# Side-chain swaps in an antibody Fv against an Actinomyces carrier domain-containing protein

Target, a carrier domain-containing protein from Actinomyces: MLTSHKIENDVIAEINDMIGDDIDDISLTKETSLVSVGLNSLMLARLIVNLSEKFDYDPFNEGDYAIVDVHTVGNLVSAYSQNGREV

Starting Fv, numbered sequentially along each chain: VH: QVQLVQSGGGLVQPGGSLRVSCAASGFTRSNGRMDWVRQAPGKGFEWVGRSRSKSYNFTTEYAASVRGRFTISRHTSEDLLYLELNTVKTEDTAVYFCARERYTRNAGGGIEIGGVIWGQGTMVTVSS VL: DIQMTQSPSSVSASVGDRVIITCRASQGILFLLAWYQQKPGRAPRLLIYDSFNLLSGVPSRFSGRGSGTEFTLTINSLQPEDFATYYCQQDLRSPWTFGGGTKVEIK

Here is the predicted structure of the unmutated complex.
């Protein structure tokens, strides 16, 4: 069972793991714009694939969220927090 | 200037053990994700495993072919990566490379890959 | 695991020739494919990432195309320094998987 706080931590960790600690001064919060940290559409797609595998849930493929509405870290956290079939 | 310098390796008998090391230098931070990849003589590449970044507390992943026999770890300094090969088999004979992706900002402020930094390779020979 | 199938396994070519190398993925990998060049006794060198992005310092005679499951590396006007082995690699997920390589040899 995943809490919203655990989902947030995992989203932030995946972004950091993907783009690495080579990029200075990136401090991620839910308010952080994905464009402002430099993620382009290909990197966002890679991030979403990795998160969907990690959480075993793809909110964008299920039609619950549109990728065009994803602008911030918090948007990703919200998308992955919407799985009402938690055990 | 960024570089990965490898050491260790050599000849080992089947069932034996040895360690390969990879020292990172010149990186802004030494706590990024690092991978081990091997190349058997005259063959292509096989991913061996990875130490994830500090954000994942340096947790590790392994290819199925080496899981349970190989161990990836980091020195407390974070800039020294180890690969410990245990219970080795003749099919483990290869040149072992460490590798790290490097990201940079382009002129527009976006993030792009600036390259992949590879160590020089370390030969491991498993032979009786 | 995502299987990468690379063809041809080798090609004999002359300086100035156009060389095309193909890589196929067993499932969709978006644009997340890299091309490497390797010379004997050396570590591989990244040429192209995300299917079509030339790394800084790589000559413009190298180009990449493709998405999904089919990808190509093209060398326009082969030069003496281009005789090497070329590998594709998917970068979508673990484990990294590589094509079997294409050795480009002087004719």
């Amino acid at each position: 069972m995943l809490t919203s706080h655990k989902i947030e931590n995992d989203v932030i960790a995946e972004i950091n793991d993907m783009i690495g600690d080579d990029i200075d001064d990136i401090s991620l919060t839910k308010e952080t714009s994905l464009v402002s940290v430099g993620l382009n559409s290909l990197m966002l797609a890679r991030l979403i694939v990795n998160l969907s595998e990690k959480f075993d849930y793809d909110p964008f493929n299920e039609g619950d969220y549109a990728i065009v509405d994803v602008h911030t870290v918090g948007n990703l956290v919200s998308a992955y927090s919407q799985n009402g079939r938690e055990v | 200037q960024v570089q990965l310098v490898q050491s260790g390796g050599g000849l080992v008998q089947p069932g034996g053990s040895l360690r390969v090391s990879c020292a990172a230098s010149g990186f802004t931070r030494s706590n990024g994700r690092m991978d081990w990849v091997r190349q058997a003589p005259g063959k292509g590449f096989e991913w061996v495993g990875r130490s994830r970044s500090k954000s994942y507390n340096f947790t590790t992943e392994y290819a199925a072919s080496v899981r349970g026999r190989f161990t990836i770890s980091r020195h407390t300094s974070e800039d020294l990566l180890y690969l410990e090969l245990n219970t080795v088999k003749t099919e483990d004979t290869a040149v072992y490379f460490c590798a790290r992706e490097r990201y940079t900002r382009n002129a527009g402020g976006g993030i792009e890959i600036g390259g992949v930094i590879w160590g020089q390779g370390t030969m491991v020979t498993v032979s009786s | 695991d995502i299987q990468m199938t690379q063809s041809p396994s080798s090609v004999s070519a002359s300086v100035g020739d156009r060389v095309i190398i193909t890589c196929r993925a067993s499932q969709g990998i978006l644009f997340l494919l890299a091309w490497y060049q390797q010379k004997p006794g050396r570590a591989p060198r990244l040429l192209i990432y995300d299917s079509f992005n030339l790394l800084s310092g790589v000559p413009s005679r190298f180009s990449g195309r493709g998405s999904g499951t089919e990808f190509t590396l093209t060398i326009n006007s082969l030069q003496p320094e281009d005789f090497a082995t070329y590998y594709c690699q998917q970068d979508l997920r673990s484990p990294w998987t590589f094509g079997g390589g294409t050795k480009v040899e002087i004719k």

All structures and outcomes here come from comparing computed models, and none is measured.

## Heavy-chain E101M + light-chain L32R

Q: Heavy-chain Glu101 has no steady contact, while light-chain Leu32 rests against the target's Arg46. Is E101M + L32R predicted to gain or lose affinity relative to the starting Fv?

A: It gains a great deal of predicted affinity and becomes the current lead. Met101 only grazes the target's Arg46. Arg32 lies along the target's Arg46 and Val49 and hydrogen-bonds to Asn50. That added reach may outweigh the like charge of Arg46, though neither swap is tested alone.

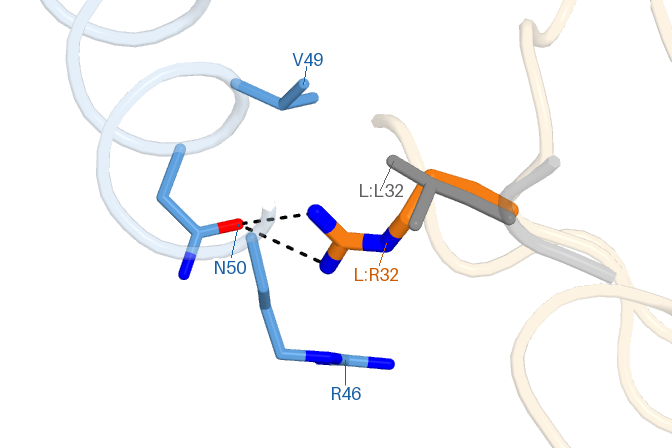
Light-chain L32R by the target's Arg46, Val49 and Asn50, with the old side chain gray, the new one orange and target residues blue. Dashes in these pictures mark polar contacts in a single prediction; the description keeps to bonds found in a majority of the models.

## Heavy-chain R105Y + I111S, light-chain L92H

Q: Heavy-chain Arg105 touches the target's Ile23 and hydrogen-bonds to its Val37 backbone. Heavy-chain Ile111 nestles among the target's Met18, Ile19, Gly38, Leu39 and Met43, and light-chain Leu92 meets its Glu53. What's the likely effect of R105Y + I111S + L92H?

A: Likely a large loss in binding. The model cannot place this design reliably. Small, polar serine would plausibly leave the hydrophobic patch unfilled, but the other swaps may contribute.

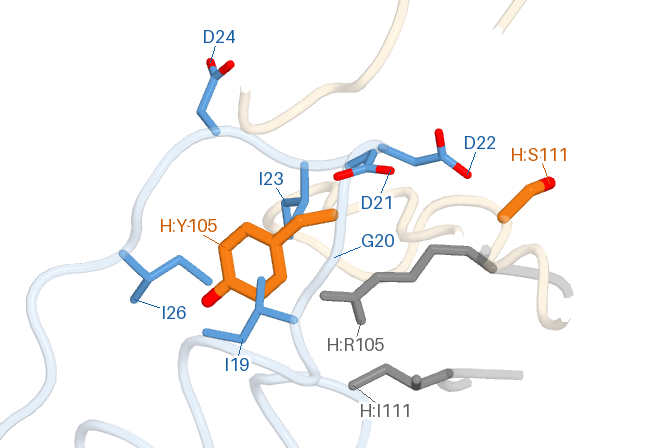
Heavy-chain R105Y + I111S on the earlier pose, near the target's Ile19, Asp22 and Ile23.

## Heavy-chain R105F + N106G

Q: Heavy-chain Arg105 contacts the target's Ile23 and Val37, while Asn106 has no lasting partner. Does R105F + N106G hurt predicted binding?

A: Yes, it hurts predicted binding badly, and the docking becomes uncertain. Like tyrosine before it, phenylalanine may fail to reproduce arginine's flexible reach to the target backbone. Glycine could also loosen the loop.

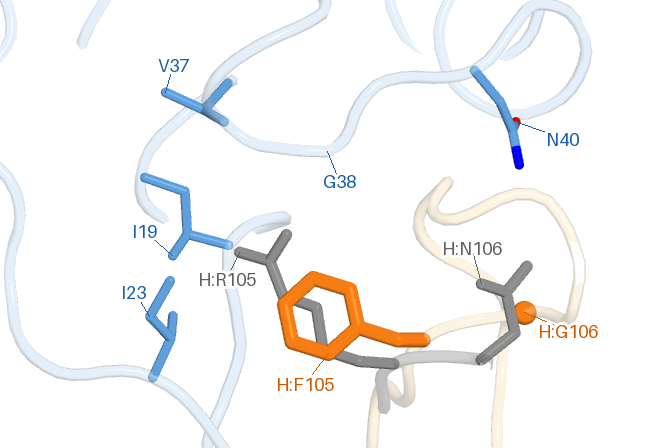
Heavy-chain R105F + N106G on the earlier pose, near the target's Ile23, Val37 and Gly38.

## Heavy-chain S55Y + Y103E

Q: Heavy-chain Ser55 sits against the target's Ala13, and Tyr103 against its Asp17 and Met18. Would S55Y + Y103E be expected to bind better or worse than the current lead?

A: Far worse, with no dependable binding geometry predicted. Tyr55 may crowd the target's helix, while Glu103 would trade an aromatic surface for negative charge beside the target's Asp17.

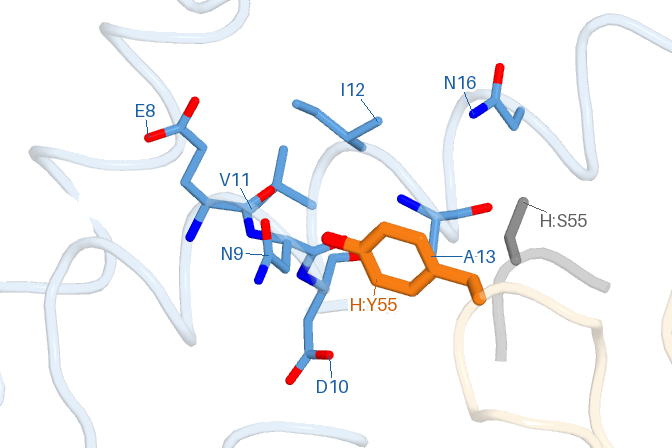
Heavy-chain S55Y on the earlier pose, near the target's Asp10, Ala13 and Asn16.

## Heavy-chain Y56S + Y103N, light-chain L92Y

Q: Heavy-chain Tyr56 covers the target's Ala13, Glu14 and Lys54 and hydrogen-bonds to Glu14. Heavy-chain Tyr103 meets the target's Asp17 and Met18, and light-chain Leu92 its Glu53. Tell me if Y56S + Y103N + L92Y compromises modelled binding.

A: Yes, modelled binding is severely compromised. Ser56 only brushes the target, Asn103 hydrogen-bonds to its Met18 backbone, and Tyr92 leans on its Val49 instead of Glu53. Lost packing at heavy-chain 103 is one possible cause among the combined changes.

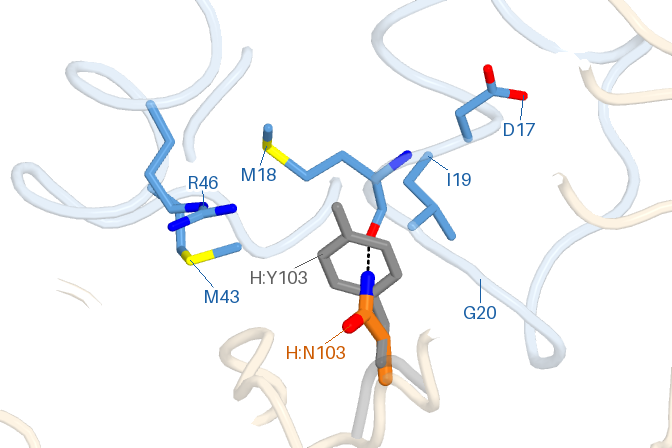
Heavy-chain Y103N near the target's Asp17, Met18 and Met43.

## Light-chain R32Q + D50G

Q: Light-chain Arg32 engages the target's Arg46, Val49 and Asn50, and light-chain Asp50 forms a salt bridge with Arg46. How does R32Q + D50G alter predicted recognition of the target?

A: Predicted recognition worsens sharply, and the antibody shifts position. Gln32 hydrogen-bonds to the target's Arg46 and Leu42 backbone, while Gly50 hardly reaches Leu42. These contacts apparently cannot replace the salt bridge and the hold on the target's Asn50.

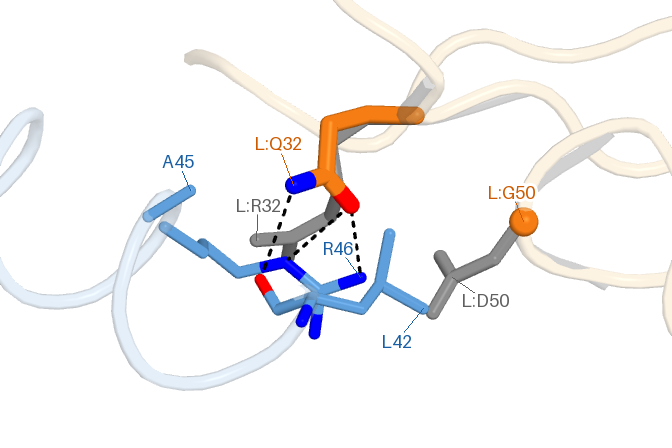
Light-chain R32Q + D50G near the target's Leu42, Ala45 and Arg46.

## Heavy-chain F27Y + S53D + Y56M

Q: Heavy-chain Phe27 touches the target's Asp21, Ser53 hydrogen-bonds to its Asp17, and Tyr56 spans its Ala13, Glu14 and Lys54. Explain whether F27Y + S53D + Y56M gains or loses predicted affinity against the current lead.

A: It loses predicted affinity. Tyr27 makes no steady contact, and Met56 keeps only the target's Ala13. Asp53 replaces a hydrogen-bond donor with a like charge beside the target's Asp17, which probably contributes.

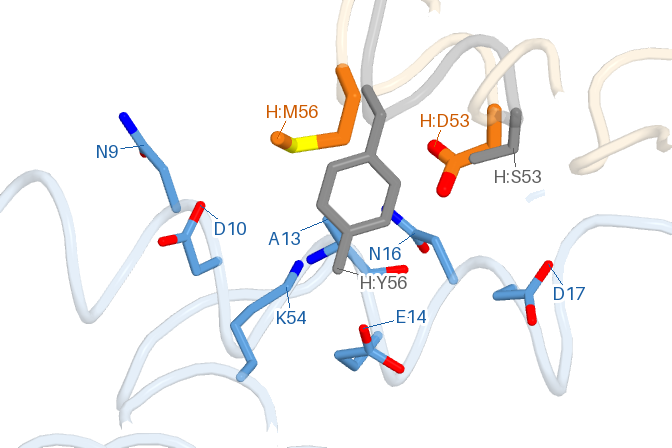
Heavy-chain Y56M + S53D near the target's Ala13, Glu14, Asp17 and Lys54.

## Heavy-chain R100K + Y103W, light-chain R32K

Q: Heavy-chain Arg100 pairs with the target's Asp21, and Tyr103 lies on its Asp17 and Met18. Light-chain Arg32 reaches the target's Arg46, Val49 and Asn50. What's the likely effect of R100K + Y103W + R32K?

A: Likely a large loss in binding, with no trustworthy placement. Charge and aromatic character survive, so shape may matter: lysine is shorter than arginine and lacks its flat hydrogen-bonding tip, and tryptophan is bulkier than tyrosine.

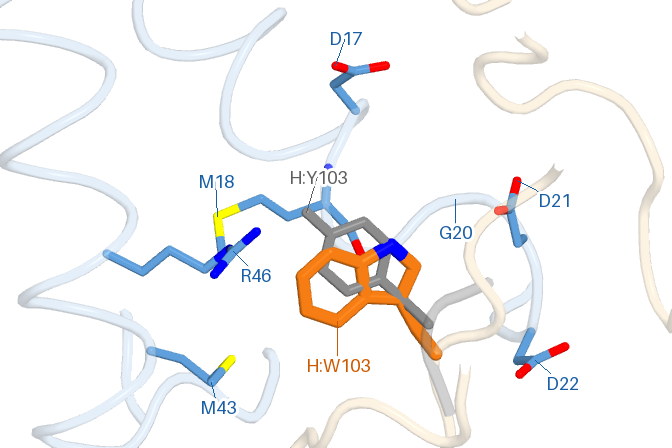
Heavy-chain Y103W near the target's Asp17, Met18 and Asp21.

## Heavy-chain T28V, light-chain D91M

Q: Heavy-chain Thr28 hydrogen-bonds to the backbone of the target's Asp21, and light-chain Asp91 forms a salt bridge with its Arg46. Does T28V + D91M hurt predicted binding?

A: Yes, predicted binding suffers greatly, and the model settles on no clear arrangement. Valine lacks threonine's hydroxyl and methionine has no charge, so both polar links are presumably lost.

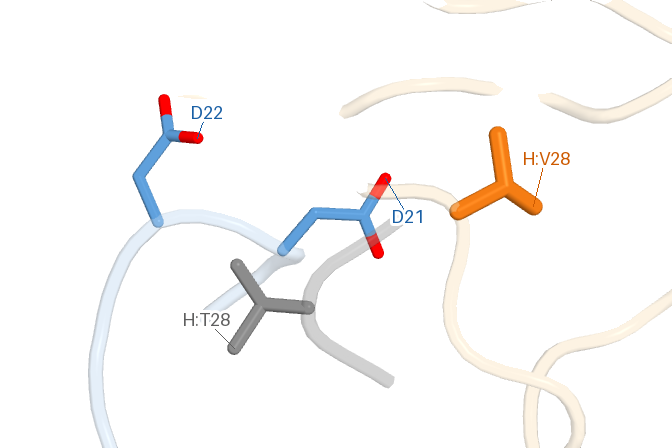
Heavy-chain T28V on the earlier pose, near the target's Asp21 and Asp22.

## Heavy-chain I111L, light-chain R32L

Q: Heavy-chain Ile111 fills the patch around the target's Ile19 and Met43, bonding backbone to backbone with its Gly38. Light-chain Arg32 contacts the target's Arg46, Val49 and Asn50. Should I111L + R32L bind better or worse than the current lead in the model?

A: Far worse, and the modelled position is unreliable. Restoring Leu32 gives up the hydrogen bond to the target's Asn50, and leucine's different branching may fit poorly at heavy-chain 111.

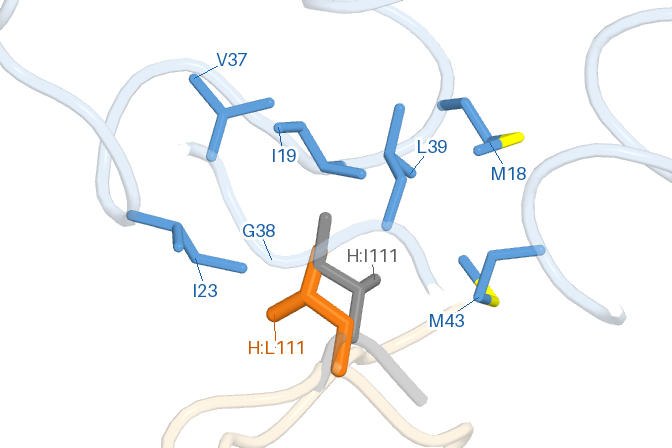
Heavy-chain I111L near the target's Ile19, Gly38, Leu39 and Met43.

## Heavy-chain R52E, light-chain S94T

Q: Neither heavy-chain Arg52 nor light-chain Ser94 has a steady contact with the target. Tell me if R52E + S94T compromises predicted binding.

A: It doesn't; it strengthens predicted binding, and this design becomes the current lead. Thr94 still has no partner, and Glu52 sits near the like charge of the target's Asp17, so their own contacts don't explain the gain. Heavy-chain Arg33, however, now forms salt bridges with the target's Glu14 and Asp17. Removing a nearby positive charge may help it settle there.

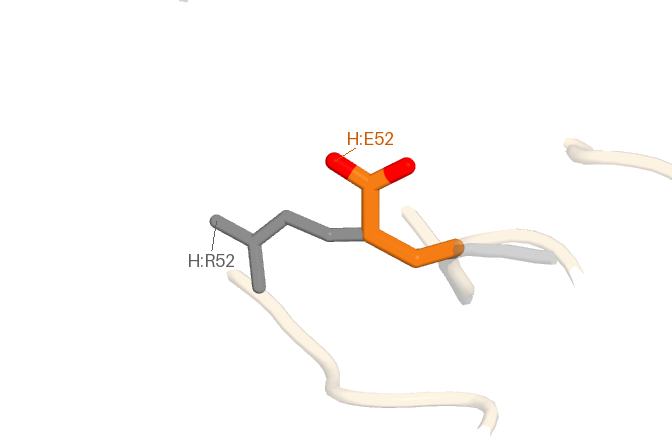
Heavy-chain R52E, with no target residue close enough to be drawn.

## Heavy-chain R29T + Y56V

Q: Heavy-chain Arg29 hydrogen-bonds to the target's backbone at Asn16 and Gly20. Heavy-chain Tyr56 touches the target's Ala13 and Lys54 and hydrogen-bonds to Glu14. How does R29T + Y56V alter modelled recognition?

A: Modelled recognition is about unchanged, and the current lead stays. Thr29 loses contact and Val56 just skims the target's Ala13. Heavy-chain Asn31 now touches the target's Ile23 and Arg33 engages its Asp17 more closely, perhaps compensating. Tyr56 therefore looks dispensable here.

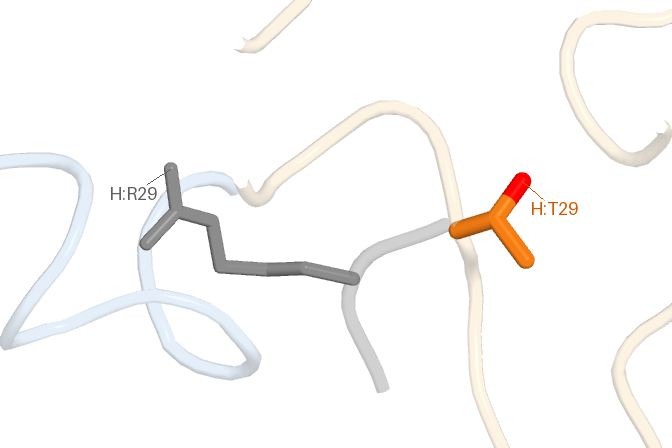
Heavy-chain R29T, with no target residue near enough to be shown.

## Light-chain N53L + R93K

Q: Light-chain Asn53 grazes the target's Leu42, and Arg93 forms a salt bridge with its Glu53. Explain whether N53L + R93K is expected to gain or lose affinity.

A: Neither; predicted affinity is roughly conserved, and the swaps are not kept. Leu53 settles against the target's Leu42 without evident benefit. Lys93 preserves the salt bridge, suggesting that either positive side chain serves.

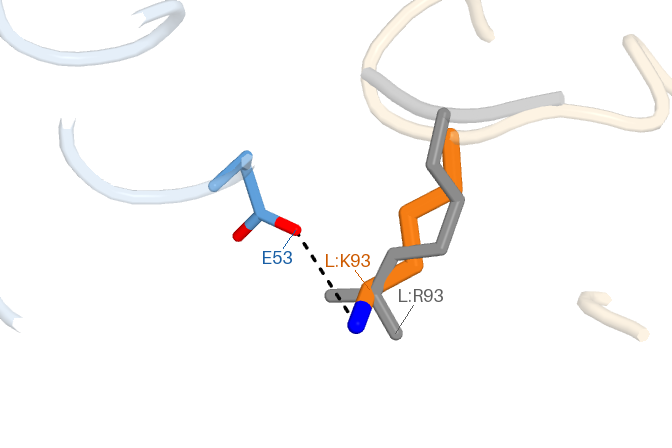
Light-chain R93K beside the target's Glu53.

## Heavy-chain Y103W + E112W

Q: Heavy-chain Tyr103 rests on the target's Asp17 and Met18, while Glu112 lightly touches its Met43. What's the likely effect of Y103W + E112W?

A: Likely a large loss in binding, with the docking left unresolved. The bulky rings may overcrowd CDR-H3. Tryptophan at 103 again accompanies a steep drop, though again alongside another swap.

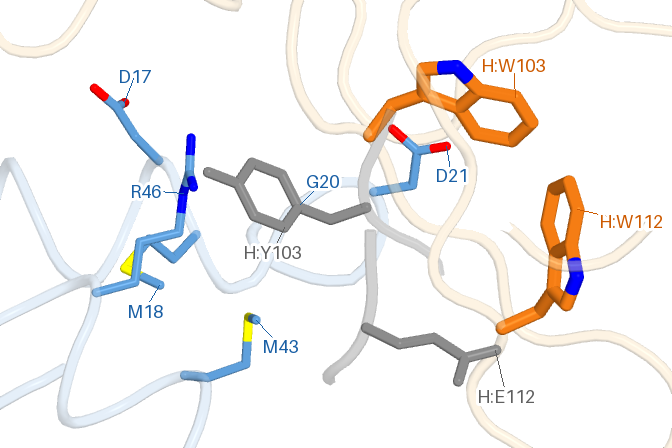
Heavy-chain Y103W + E112W on the earlier pose, near the target's Met18, Met43 and Arg46.

## Heavy-chain M101Y + G110Y, light-chain L92K

Q: Heavy-chain Met101 and Gly110 only brush the target's Arg46 and Gly38, respectively. Light-chain Leu92 lies against the target's Glu53. Does M101Y + G110Y + L92K hurt predicted binding?

A: No, it helps predicted binding, and this design becomes the current lead. Tyr101 remains marginal, but Tyr110 covers the target's Gly38 and Asn40, and Lys92 adds a salt bridge to its Glu53. Heavy-chain Glu52 also pairs with the target's Lys54. Added surface and matched charges plausibly share the credit.

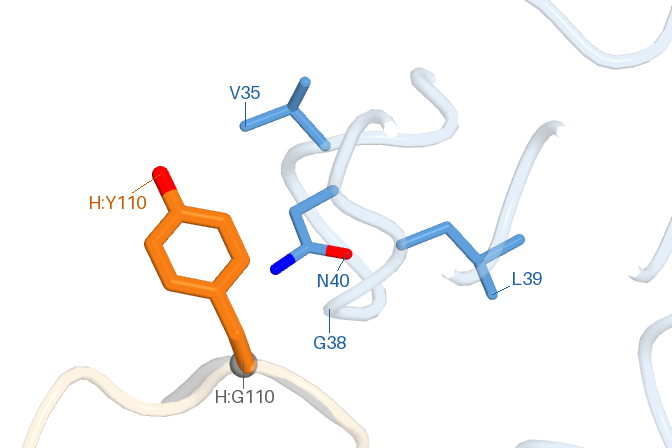
Heavy-chain G110Y near the target's Gly38, Leu39 and Asn40.

## Heavy-chain R100W, light-chain R93N

Q: Heavy-chain Arg100 forms a salt bridge with the target's Asp21, as light-chain Arg93 does with its Glu53. Would R100W + R93N be predicted to bind better or worse than the current lead?

A: Worse, according to the model. Trp100 still touches the target's Asp21 and Asn93 hydrogen-bonds to its Glu53, but neutral contacts seem poor substitutes for the salt bridges.

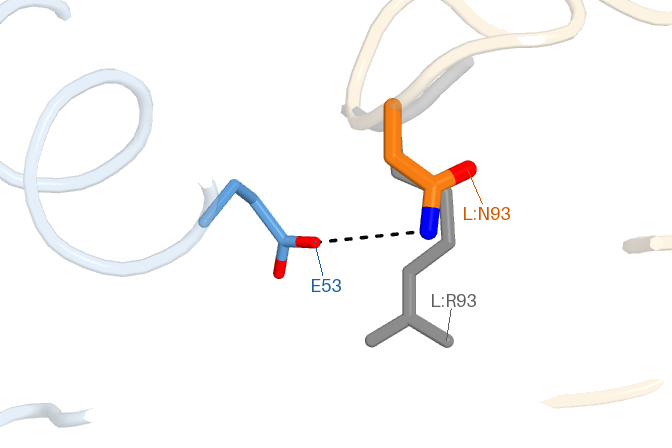
Light-chain R93N beside the target's Glu53.

## The resulting design

The best design carries heavy-chain R52E + E101Y + G110Y and light-chain L32R + L92K + S94T. It has a confidently modelled interface and is predicted to bind far better than the starting Fv.

Final sequence: VH: QVQLVQSGGGLVQPGGSLRVSCAASGFTRSNGRMDWVRQAPGKGFEWVGRSESKSYNFTTEYAASVRGRFTISRHTSEDLLYLELNTVKTEDTAVYFCARYRYTRNAGGYIEIGGVIWGQGTMVTVSS VL: DIQMTQSPSSVSASVGDRVIITCRASQGILFRLAWYQQKPGRAPRLLIYDSFNLLSGVPSRFSGRGSGTEFTLTINSLQPEDFATYYCQQDKRTPWTFGGGTKVEIK

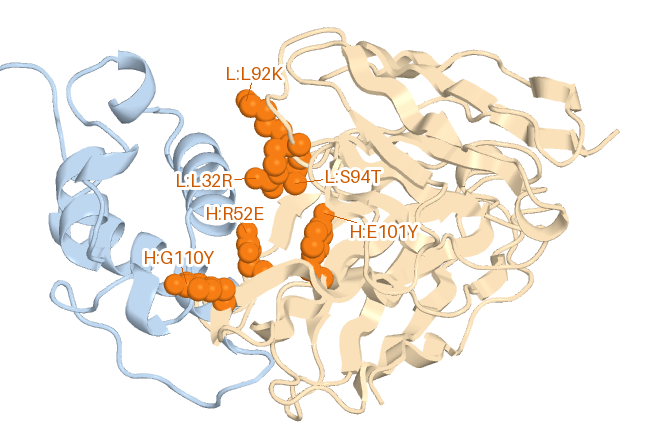
The whole final complex, with the target pale blue, the binder pale orange and side chains that differ from the start as orange spheres.

## What this target wants

The predictions favor matched charges around a hydrophobic contact, although every swap is tested in combination. Heavy-chain Arg33 and Arg100 meet the target's acidic Glu14, Asp17 and Asp21. Positive side chains at light-chain 92 and 93 suit the target's Glu53. Light-chain Asp50 and Asp91 hold the target's Arg46, while light-chain Arg32 reaches its Asn50.

In the heavy chain, the models favor Ile111 against the target's Ile19 and Met43, Tyr103 on its Met18, and Tyr110 over its Gly38 and Asn40. Heavy-chain Thr28, Ser53 and Arg105 supply hydrogen bonds, whereas 29 and 56 appear more forgiving.

The predictions disfavor neutralising the salt bridges, putting an acid at heavy-chain 53 or a bulky ring at 55, and replacing heavy-chain Tyr103, Arg105 or Ile111 or light-chain Arg32. Even conservative swaps at 103, 111 and 32 appear only in designs with much weaker predicted binding.